# Case Study: A Three-Helix Minibinder Against Very Short Patch Repair Protein

Target, Very short patch repair protein (bacterial; the sequence may be one domain of it): MQNIRSEGTRPELSIAKELRRRKIYFAKNVKTIIGKPDFVFRRKWVAVFVDSDFWHGHRTRCIMPKSNCGYWEEKIARNKQRDRQVTRTLKKDGWTVIRLWEKDIRRNLEKSIKKITGVL

Starting binder, 65 residues: SFREHERAAAMVIHETGLAAKQRGLSEEEAKRLARRALRRLARREGFDFDAFYDMTNAMVSLIYQ

Folding the sequences together gives this model.
């Protein structure tokens, strides 16, 4: 039950469930779109990404032993850089890009849904 | 304390995930191993496994990138 409680409240699953309940259709696992968005609305050219709380709330402090700090700081920095590049490229290609933080989805699912539906 | 548990969890996930990658295991298999190791640590130390569930998956994903 421990895993299911986390999976039952997992933000991307909550978004998908609510979109389906509202009969709002989306594509998932679209590997041909840069960054592999969590949700794609092809007709409206909207791409939605659900970003991990770990990186959103992670300060520059390293929680690992000092010998590992450089490794993780580099991984996090590269991931943030990649996310910025993906967003920039998609916008240049005509996409509306929405990025949602996991904690914001957990705190207020309706607000996150409105951000999506407001551009559909 | 939460910070002590967070550090211990991060160390276990780092070690487990890197070892799994070195063994050639898939990312999903590494996530399962890391979650199992975290669950054992949580039982031993008396903290809530769910507090670090998302961290586990995120760290393993980054190791495999």

Every structure and every outcome described here was computed, and no laboratory measurement of affinity supports any of them.

1. The binder with H14N, Y53W and D54Q was predicted to match the running best, here the starting design, which stayed in place. H14, in helix 1, had packed against the target's M64, N68 and Y71 and hydrogen-bonded to W72. N14 kept M64 and hydrogen-bonded to both N68 and W72, but lost Y71. In helix 3, Y53 had only grazed the target's S6, whereas W53 lay against R10. D54 had sat near the like-charged E102 while forming a salt bridge with R106; Q54 gave up that bridge, hydrogen-bonded to E12, and packed against S52 and E102, with a backbone hydrogen bond to E102. Gains and losses may have offset one another, though the three swaps cannot be separated.

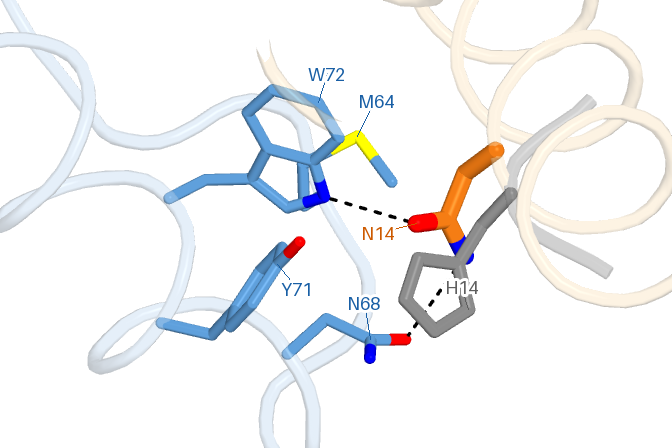
Close-up of H14N with the target's M64, N68, Y71 and W72; the old side chain is gray, the new one orange and the target's residues blue. These views use one predicted model apiece and draw its polar contacts as dashes; the discussion ignores those that don't recur across predictions.

2. The D50H and Y53Q mutant was scored against the running best, and its predicted binding was judged about equivalent. The starting design was retained. Both positions lie in helix 3, at the edge of the modelled interface. D50 had made marginal contact with the target's R5 and S6, and H50 made an equally slight one with E7. Y53 had grazed S6, and Q53 held no lasting contact at all. The likely reason is simple: side chains that touched so little had little to lose, even when an aromatic ring gave way to a polar amide.

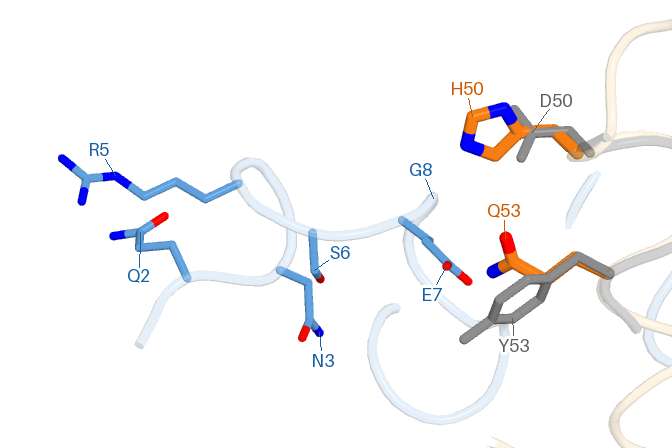
Close-up of D50H and Y53Q, with the target's Q2, N3, R5, S6, E7 and G8.

3. Applied to the running best, R3K and L62K were predicted to disfavor binding, and the mutant was set aside. R3, in helix 1, had stood near the target's R59, a pairing of like charges that lysine would not relieve. L62, in helix 3, was far more engaged: it packed against W55, W72 and N79 on the target, and its backbone hydrogen-bonded to K75. The model gave no reliable placement for either new side chain, so their contacts cannot be described. A plausible inference is that a charged lysine was poorly suited to the greasy surroundings of L62, with the target's own K75 close by. The pairing leaves the share of each swap unsettled.

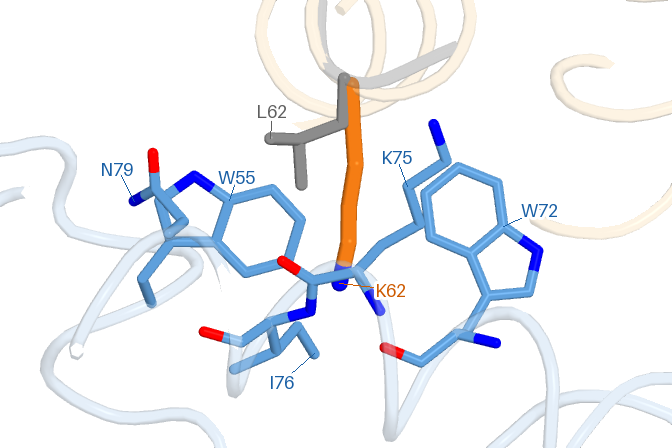
Close-up of L62K, laid onto the earlier design's pose, with the target's W55, W72, K75, I76 and N79.

4. The binder with Y53R and L62F was predicted to underperform the running best by a large margin, so the starting design remained the reference. Y53 had offered only a slight touch to the target's S6. L62 had filled a place among W55, W72 and N79, with its backbone hydrogen-bonded to K75. Neither replacement could be placed with confidence. Phenylalanine is hydrophobic, as leucine is, but bulkier and flat, and may not have fitted the same space. That remains an inference, because R53 brought a new positive charge at the same time and the two effects were not isolated.

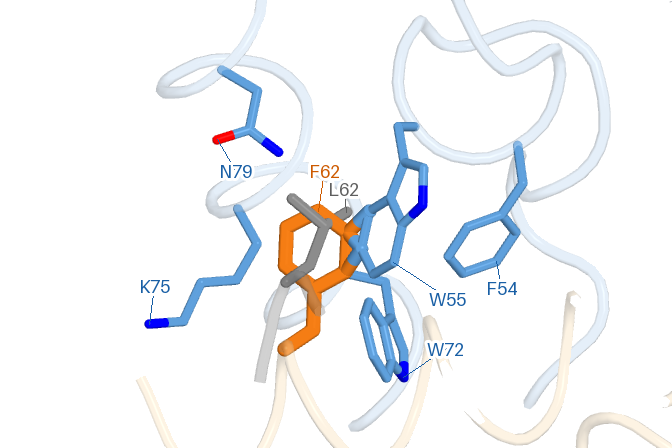
Close-up of L62F, with the target's F54, W55, W72, K75 and N79.

5. The mutant carrying E6Y, R7Q and A10Q was scored against the running best, and its predicted binding was judged about equivalent. It was not carried forward. All three positions lie in helix 1, where the original side chains packed against I63 in a loop of the target. Y6 and Q7 kept that contact and added hydrogen bonds, Y6 to the backbone of R61 and Q7 to the backbone of I63. Q10 hydrogen-bonded to the backbone of R61 and I63 and packed against M64 instead. Elsewhere, H14 lost its contact with Y71. The new polar contacts brought no predicted net gain, perhaps because hydrogen bonds to the target replace ones already made with water.

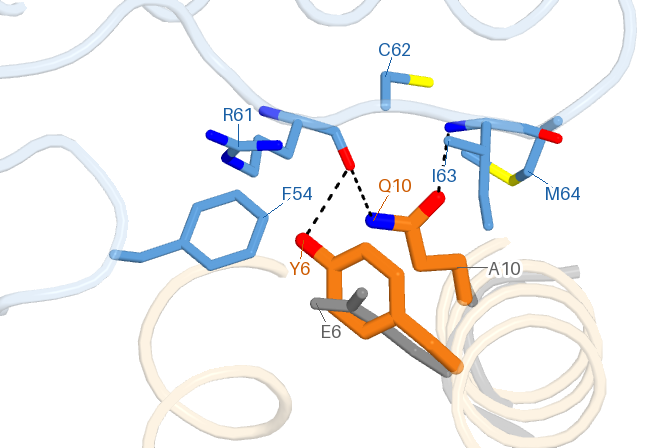
Close-up of E6Y and A10Q, with the target's F54, R61, C62, I63 and M64.

6. Applied to the running best, R3K, E6P and L62V were predicted to disfavor binding strongly, and the starting design was kept. Before the swaps, R3 sat near the like-charged R59 of the target, E6 packed against I63, and L62 lay against W55, W72 and N79 with a backbone hydrogen bond to K75. None of the three new residues had a trustworthy position in the model. Proline is a poor fit for the interior of a helix, so E6P may have disturbed helix 1 itself; L62V also removed some hydrophobic bulk. Either could have contributed, and this trial does not say which mattered more.

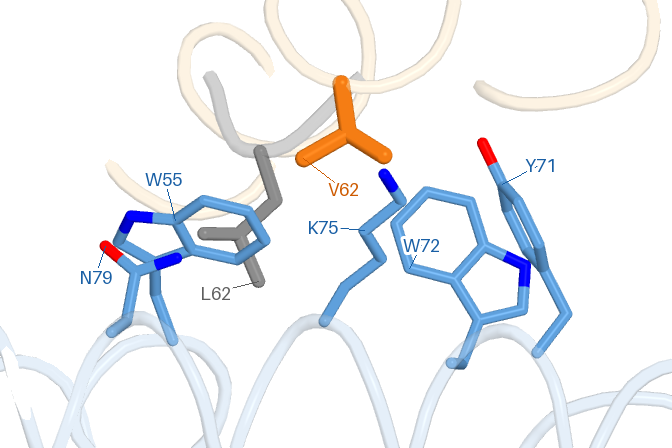
Close-up of L62V, with the target's W55, Y71, W72, K75 and N79.

7. The binder with M55T and M59L was predicted to fall far short of the running best, and it was dropped. Both methionines belong to helix 3. M55 had packed against the target's F54, and M59 against F54 and W72. The model could not settle the replacements into a dependable pose. Threonine is smaller and more polar than methionine, so it probably offered less to an aromatic partner. Leucine stays hydrophobic but has a different shape, which makes M59L harder to judge. With both changed together, the loss belongs to the pair.

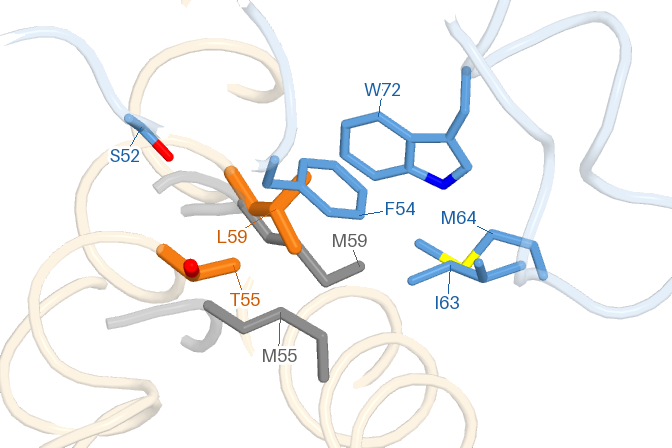
Close-up of M55T and M59L, with the target's S52, F54, I63, M64 and W72.

8. The A51S mutant was scored against the running best, and its predicted binding was judged about equivalent, leaving the starting design in place. A51, in helix 3, had no lasting contact with the target, and neither did S51. The one recorded difference was elsewhere, where R7 in helix 1 no longer packed against the target's I63. The swap added a single small hydroxyl group at a place where the target was not engaged, which probably explains why so little changed.

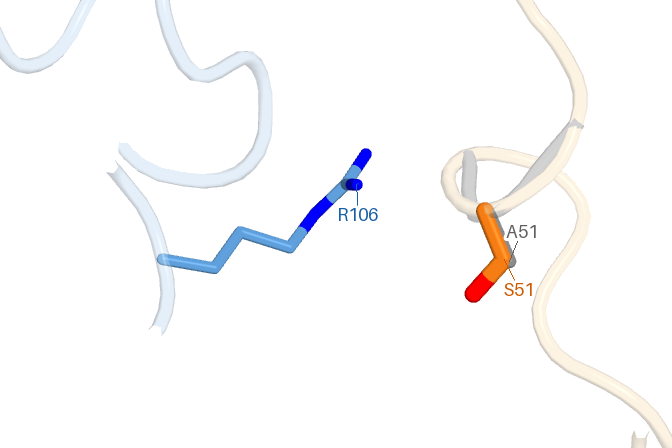
Close-up of A51S, with the old binder laid onto the new pose and the target's R106 drawn.

9. Applied to the running best, M11Q, H14S and Q65L were predicted to favor binding, and the mutant became the new running best. Two of the swaps gave up contacts in helix 1: M11 had packed against the target's P65, but Q11 held nothing lasting, and S14 only grazed M64, N68 and W72, where H14 had packed and hydrogen-bonded. At the C-terminal end, Q65 had hydrogen-bonded to R82. L65 instead packed against R78, N79 and R82, with a backbone hydrogen bond to K75. M59 also gained contact with M64, and the backbone of I63 a hydrogen bond to K75. The gains clustered around helix 3 and the C-terminus, which hints that L65 helped, but the trio was never divided.

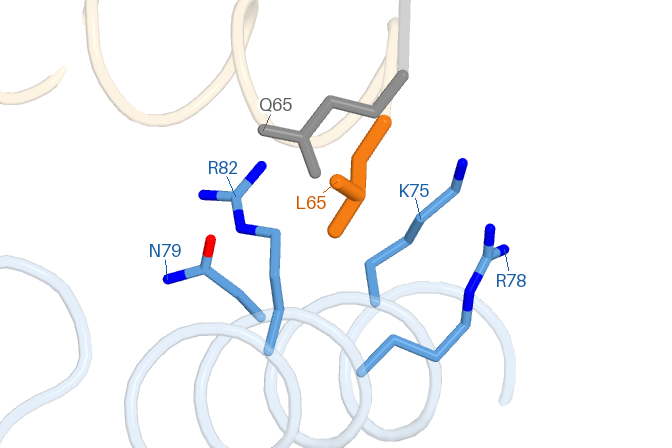
Close-up of Q65L, with the target's K75, R78, N79 and R82.

10. The binder with L18M was predicted to match the running best, so the design with Q11, S14 and L65 stayed in front. L18, in helix 1, had packed against the target's Y71. M18 kept that contact and reached W72 as well. Leucine and methionine are both hydrophobic and similar in size, which may be why the exchange was nearly neutral. The additional aromatic contact did not register as a predicted gain, and the contacts do not show why.

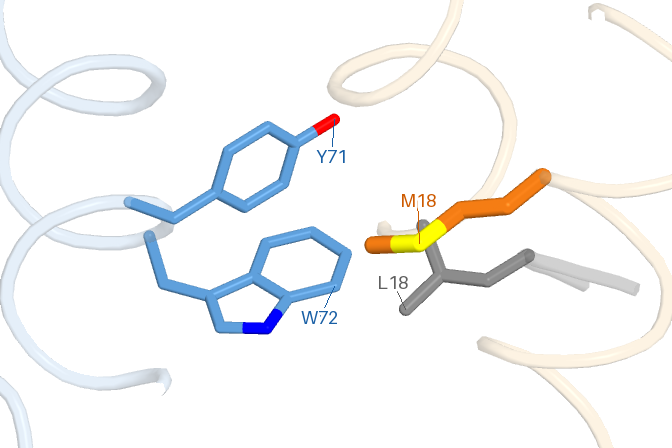
Close-up of L18M, with the target's Y71 and W72.

11. The mutant with R7M, A58I and L62W was scored against the running best, and its predicted binding was judged far worse. It went no further. R7 had packed against the target's I63 and hydrogen-bonded to the backbone of C62. A58 had packed against W55. L62 had contacted W55, W72, K75 and N79, with its backbone hydrogen-bonded to K75. The new side chains had no reliable placement. Tryptophan is much larger than leucine, so crowding at position 62 is a reasonable suspicion, but R7M also discarded a charged, hydrogen-bonding group and A58I added bulk. The three cannot be told apart.

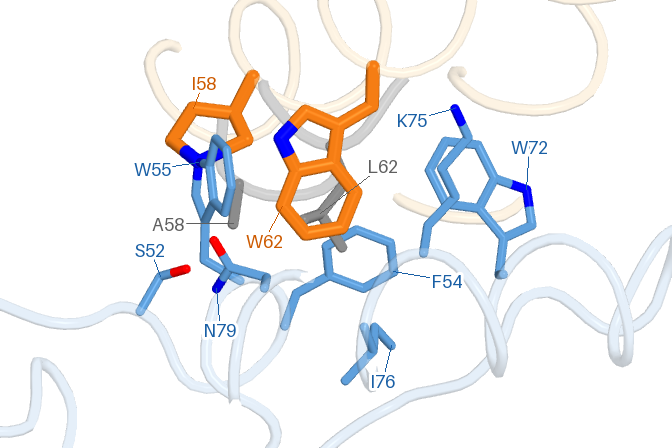
Close-up of A58I and L62W, with the target's S52, F54, W55, W72, K75, I76 and N79.

12. Applied to the running best, L62F was predicted to disfavor binding strongly, and the running best was unchanged. This time the swap stood alone, so the predicted loss can be assigned to it. L62 had packed against the target's W55, W72, K75 and N79 and hydrogen-bonded to K75 through its backbone. F62 had no dependable pose. Since phenylalanine is also hydrophobic, greasiness alone was evidently not enough. The ring's greater size and different shape are the likeliest cause.

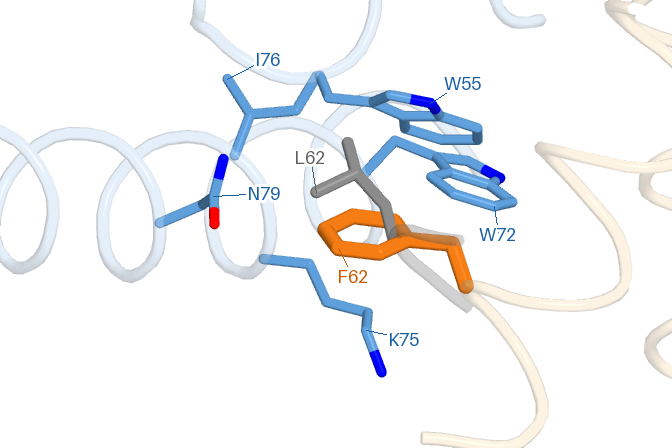
Close-up of L62F, with the target's W55, W72, K75, I76 and N79.

13. The binder with D54N was predicted to outbind the running best, and it took over that role. D54, in helix 3, had formed a salt bridge with the target's R106 but also lay near E102, another negative charge. N54 gave up the salt bridge and hydrogen-bonded to both E12 and E102. D50 also came to pack against R10. The probable reason is that a neutral amide sits more comfortably beside two acidic residues than a carboxylate does. The earlier D54Q was neutral too, but it came with two other swaps in a different background, so its flat result neither confirms nor refutes this.

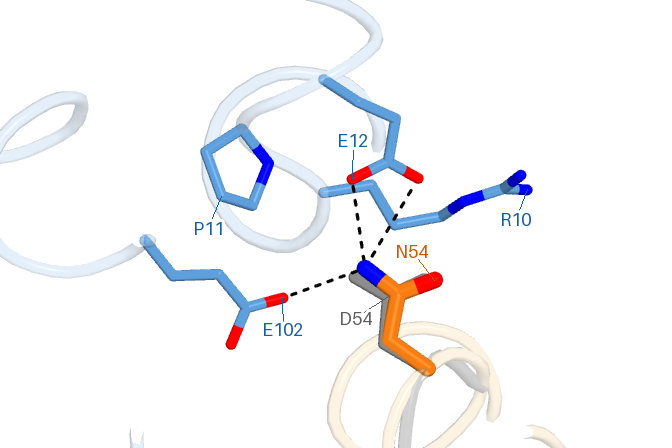
Close-up of D54N, with the old binder laid onto the new pose and the target's R10, P11, E12 and E102.

14. The D50N and Y53F mutant was scored against the running best, and its predicted binding was judged about equivalent. The design with N54 was retained. D50 and Y53 had both packed against R10, in a loop of the target, and N50 and F53 did the same. The swaps removed a negative charge from one side chain and a hydroxyl from the other without dislodging either contact. It seems that neither group was essential to the modelled interaction with R10, although a small loss from one swap could have been masked by the other.

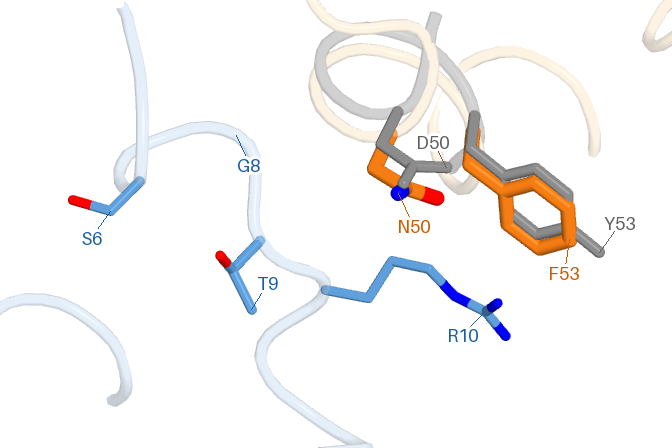
Close-up of D50N and Y53F, with the target's S6, G8, T9 and R10.

15. Applied to the running best, E6M and A58F were predicted to favor binding, and the pair was carried forward. E6 had packed against the target's F54 and I63; M6 kept only I63. A58 had made slight contact with W55, while F58 packed against S52, F54, W55 and N79. D50 lost its contact with R10. The larger set of new contacts came from F58, whose aromatic ring offers far more surface than alanine's methyl group to a region containing F54 and W55. That makes it a natural candidate for the improvement, but E6M was present too, and the credit stays shared.

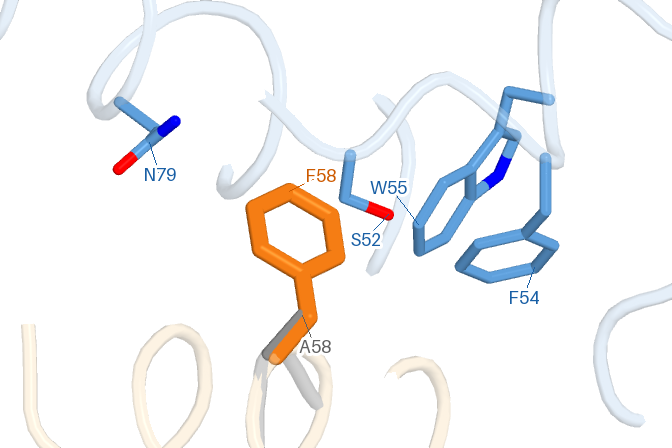
Close-up of A58F, with the target's S52, F54, W55 and N79.

16. The binder with L62V was predicted to underperform the running best by a wide margin, and it was not kept. V62 still packed against the target's W72, K75 and N79, as L62 had. What disappeared was the backbone hydrogen bond from position 62 to K75, along with one from L65 to R78. Valine is smaller than leucine and branches closer to the backbone, so it may have filled the space less well and let the end of helix 3 shift. As the only swap, it carries the whole predicted loss.

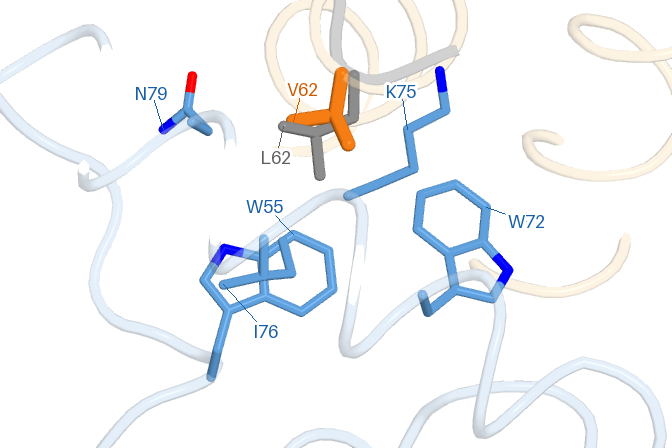
Close-up of L62V, with the target's W55, W72, K75, I76 and N79.

17. The A51V mutant was scored against the running best, and its predicted binding was judged about equivalent. The running best stood. A51 had made only a glancing contact with the target's T9, and V51 did likewise. Valine's modest extra bulk created no new contact and displaced none, which is consistent with a position at the margin of the interface.

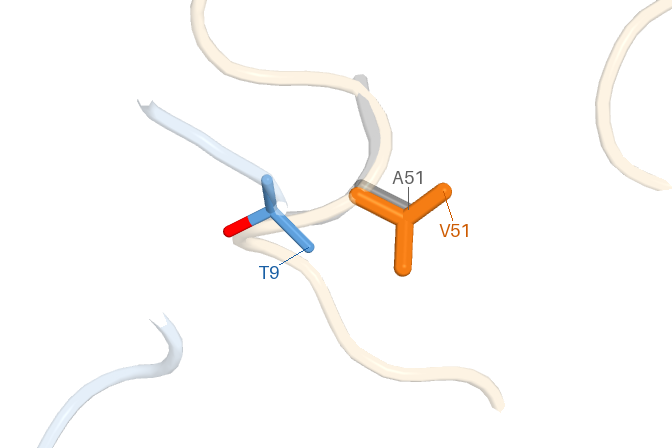
Close-up of A51V, with the target's T9.

18. Applied to the running best, A51H and M59R were predicted to disfavor binding strongly, and the mutant was rejected. A51 had barely met T9, but M59 had packed against the target's F54, M64 and W72. Neither new side chain had a credible placement. Putting a positively charged arginine in place of a hydrophobic methionine among such partners is the likelier source of trouble. H51 was also larger than anything else tried at its position, however, and its part was not isolated.

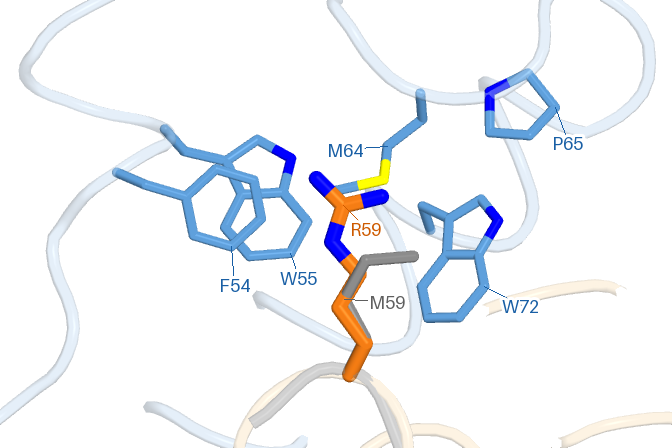
Close-up of M59R, laid onto the earlier design's pose, with the target's F54, W55, M64, P65 and W72.

The best design overall was therefore the one reached with E6M and A58F, which also carried M11Q, H14S, Q65L and D54N. It was predicted to bind far better than the starting design, and its modelled interface was a confident one.

Final binder: SFREHMRAAAQVISETGLAAKQRGLSEEEAKRLARRALRRLARREGFDFDAFYNMTNFMVSLIYL

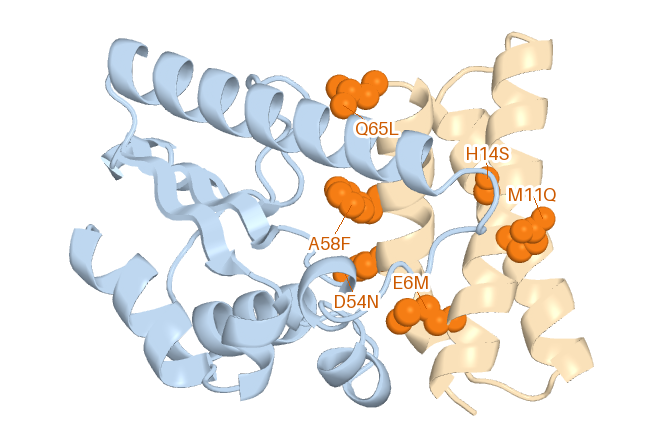
The whole final complex, with the target in pale blue, the binder in pale orange and the side chains that differ from the start as orange spheres.

What this target wants, as far as the predictions show, is a well-fitted hydrophobic face on helix 3. Position 62 is the firmest lesson. The predictions favor leucine there, against W72, K75 and N79; phenylalanine and valine each failed alone, and lysine and tryptophan failed in company. Methionine is favored at 55 and 59, facing F54, M64 and W72, though their replacements were never tested singly. Phenylalanine at 58 suits the surface around F54 and W55, and leucine at 65 suits the stretch from K75 to R82, but both arrived with other swaps.

At 54, the predictions favor asparagine, a neutral side chain able to hydrogen-bond beside E12 and E102. Positions 50, 51 and 53 tolerated several modest changes, so they offer room to adjust other properties. In helix 1, L18 accepted methionine, and position 6 accepted tyrosine or methionine within groups that were not harmed. What to avoid is charge among the target's aromatic residues, any change in size or shape at 62, and, more tentatively, proline within helix 1.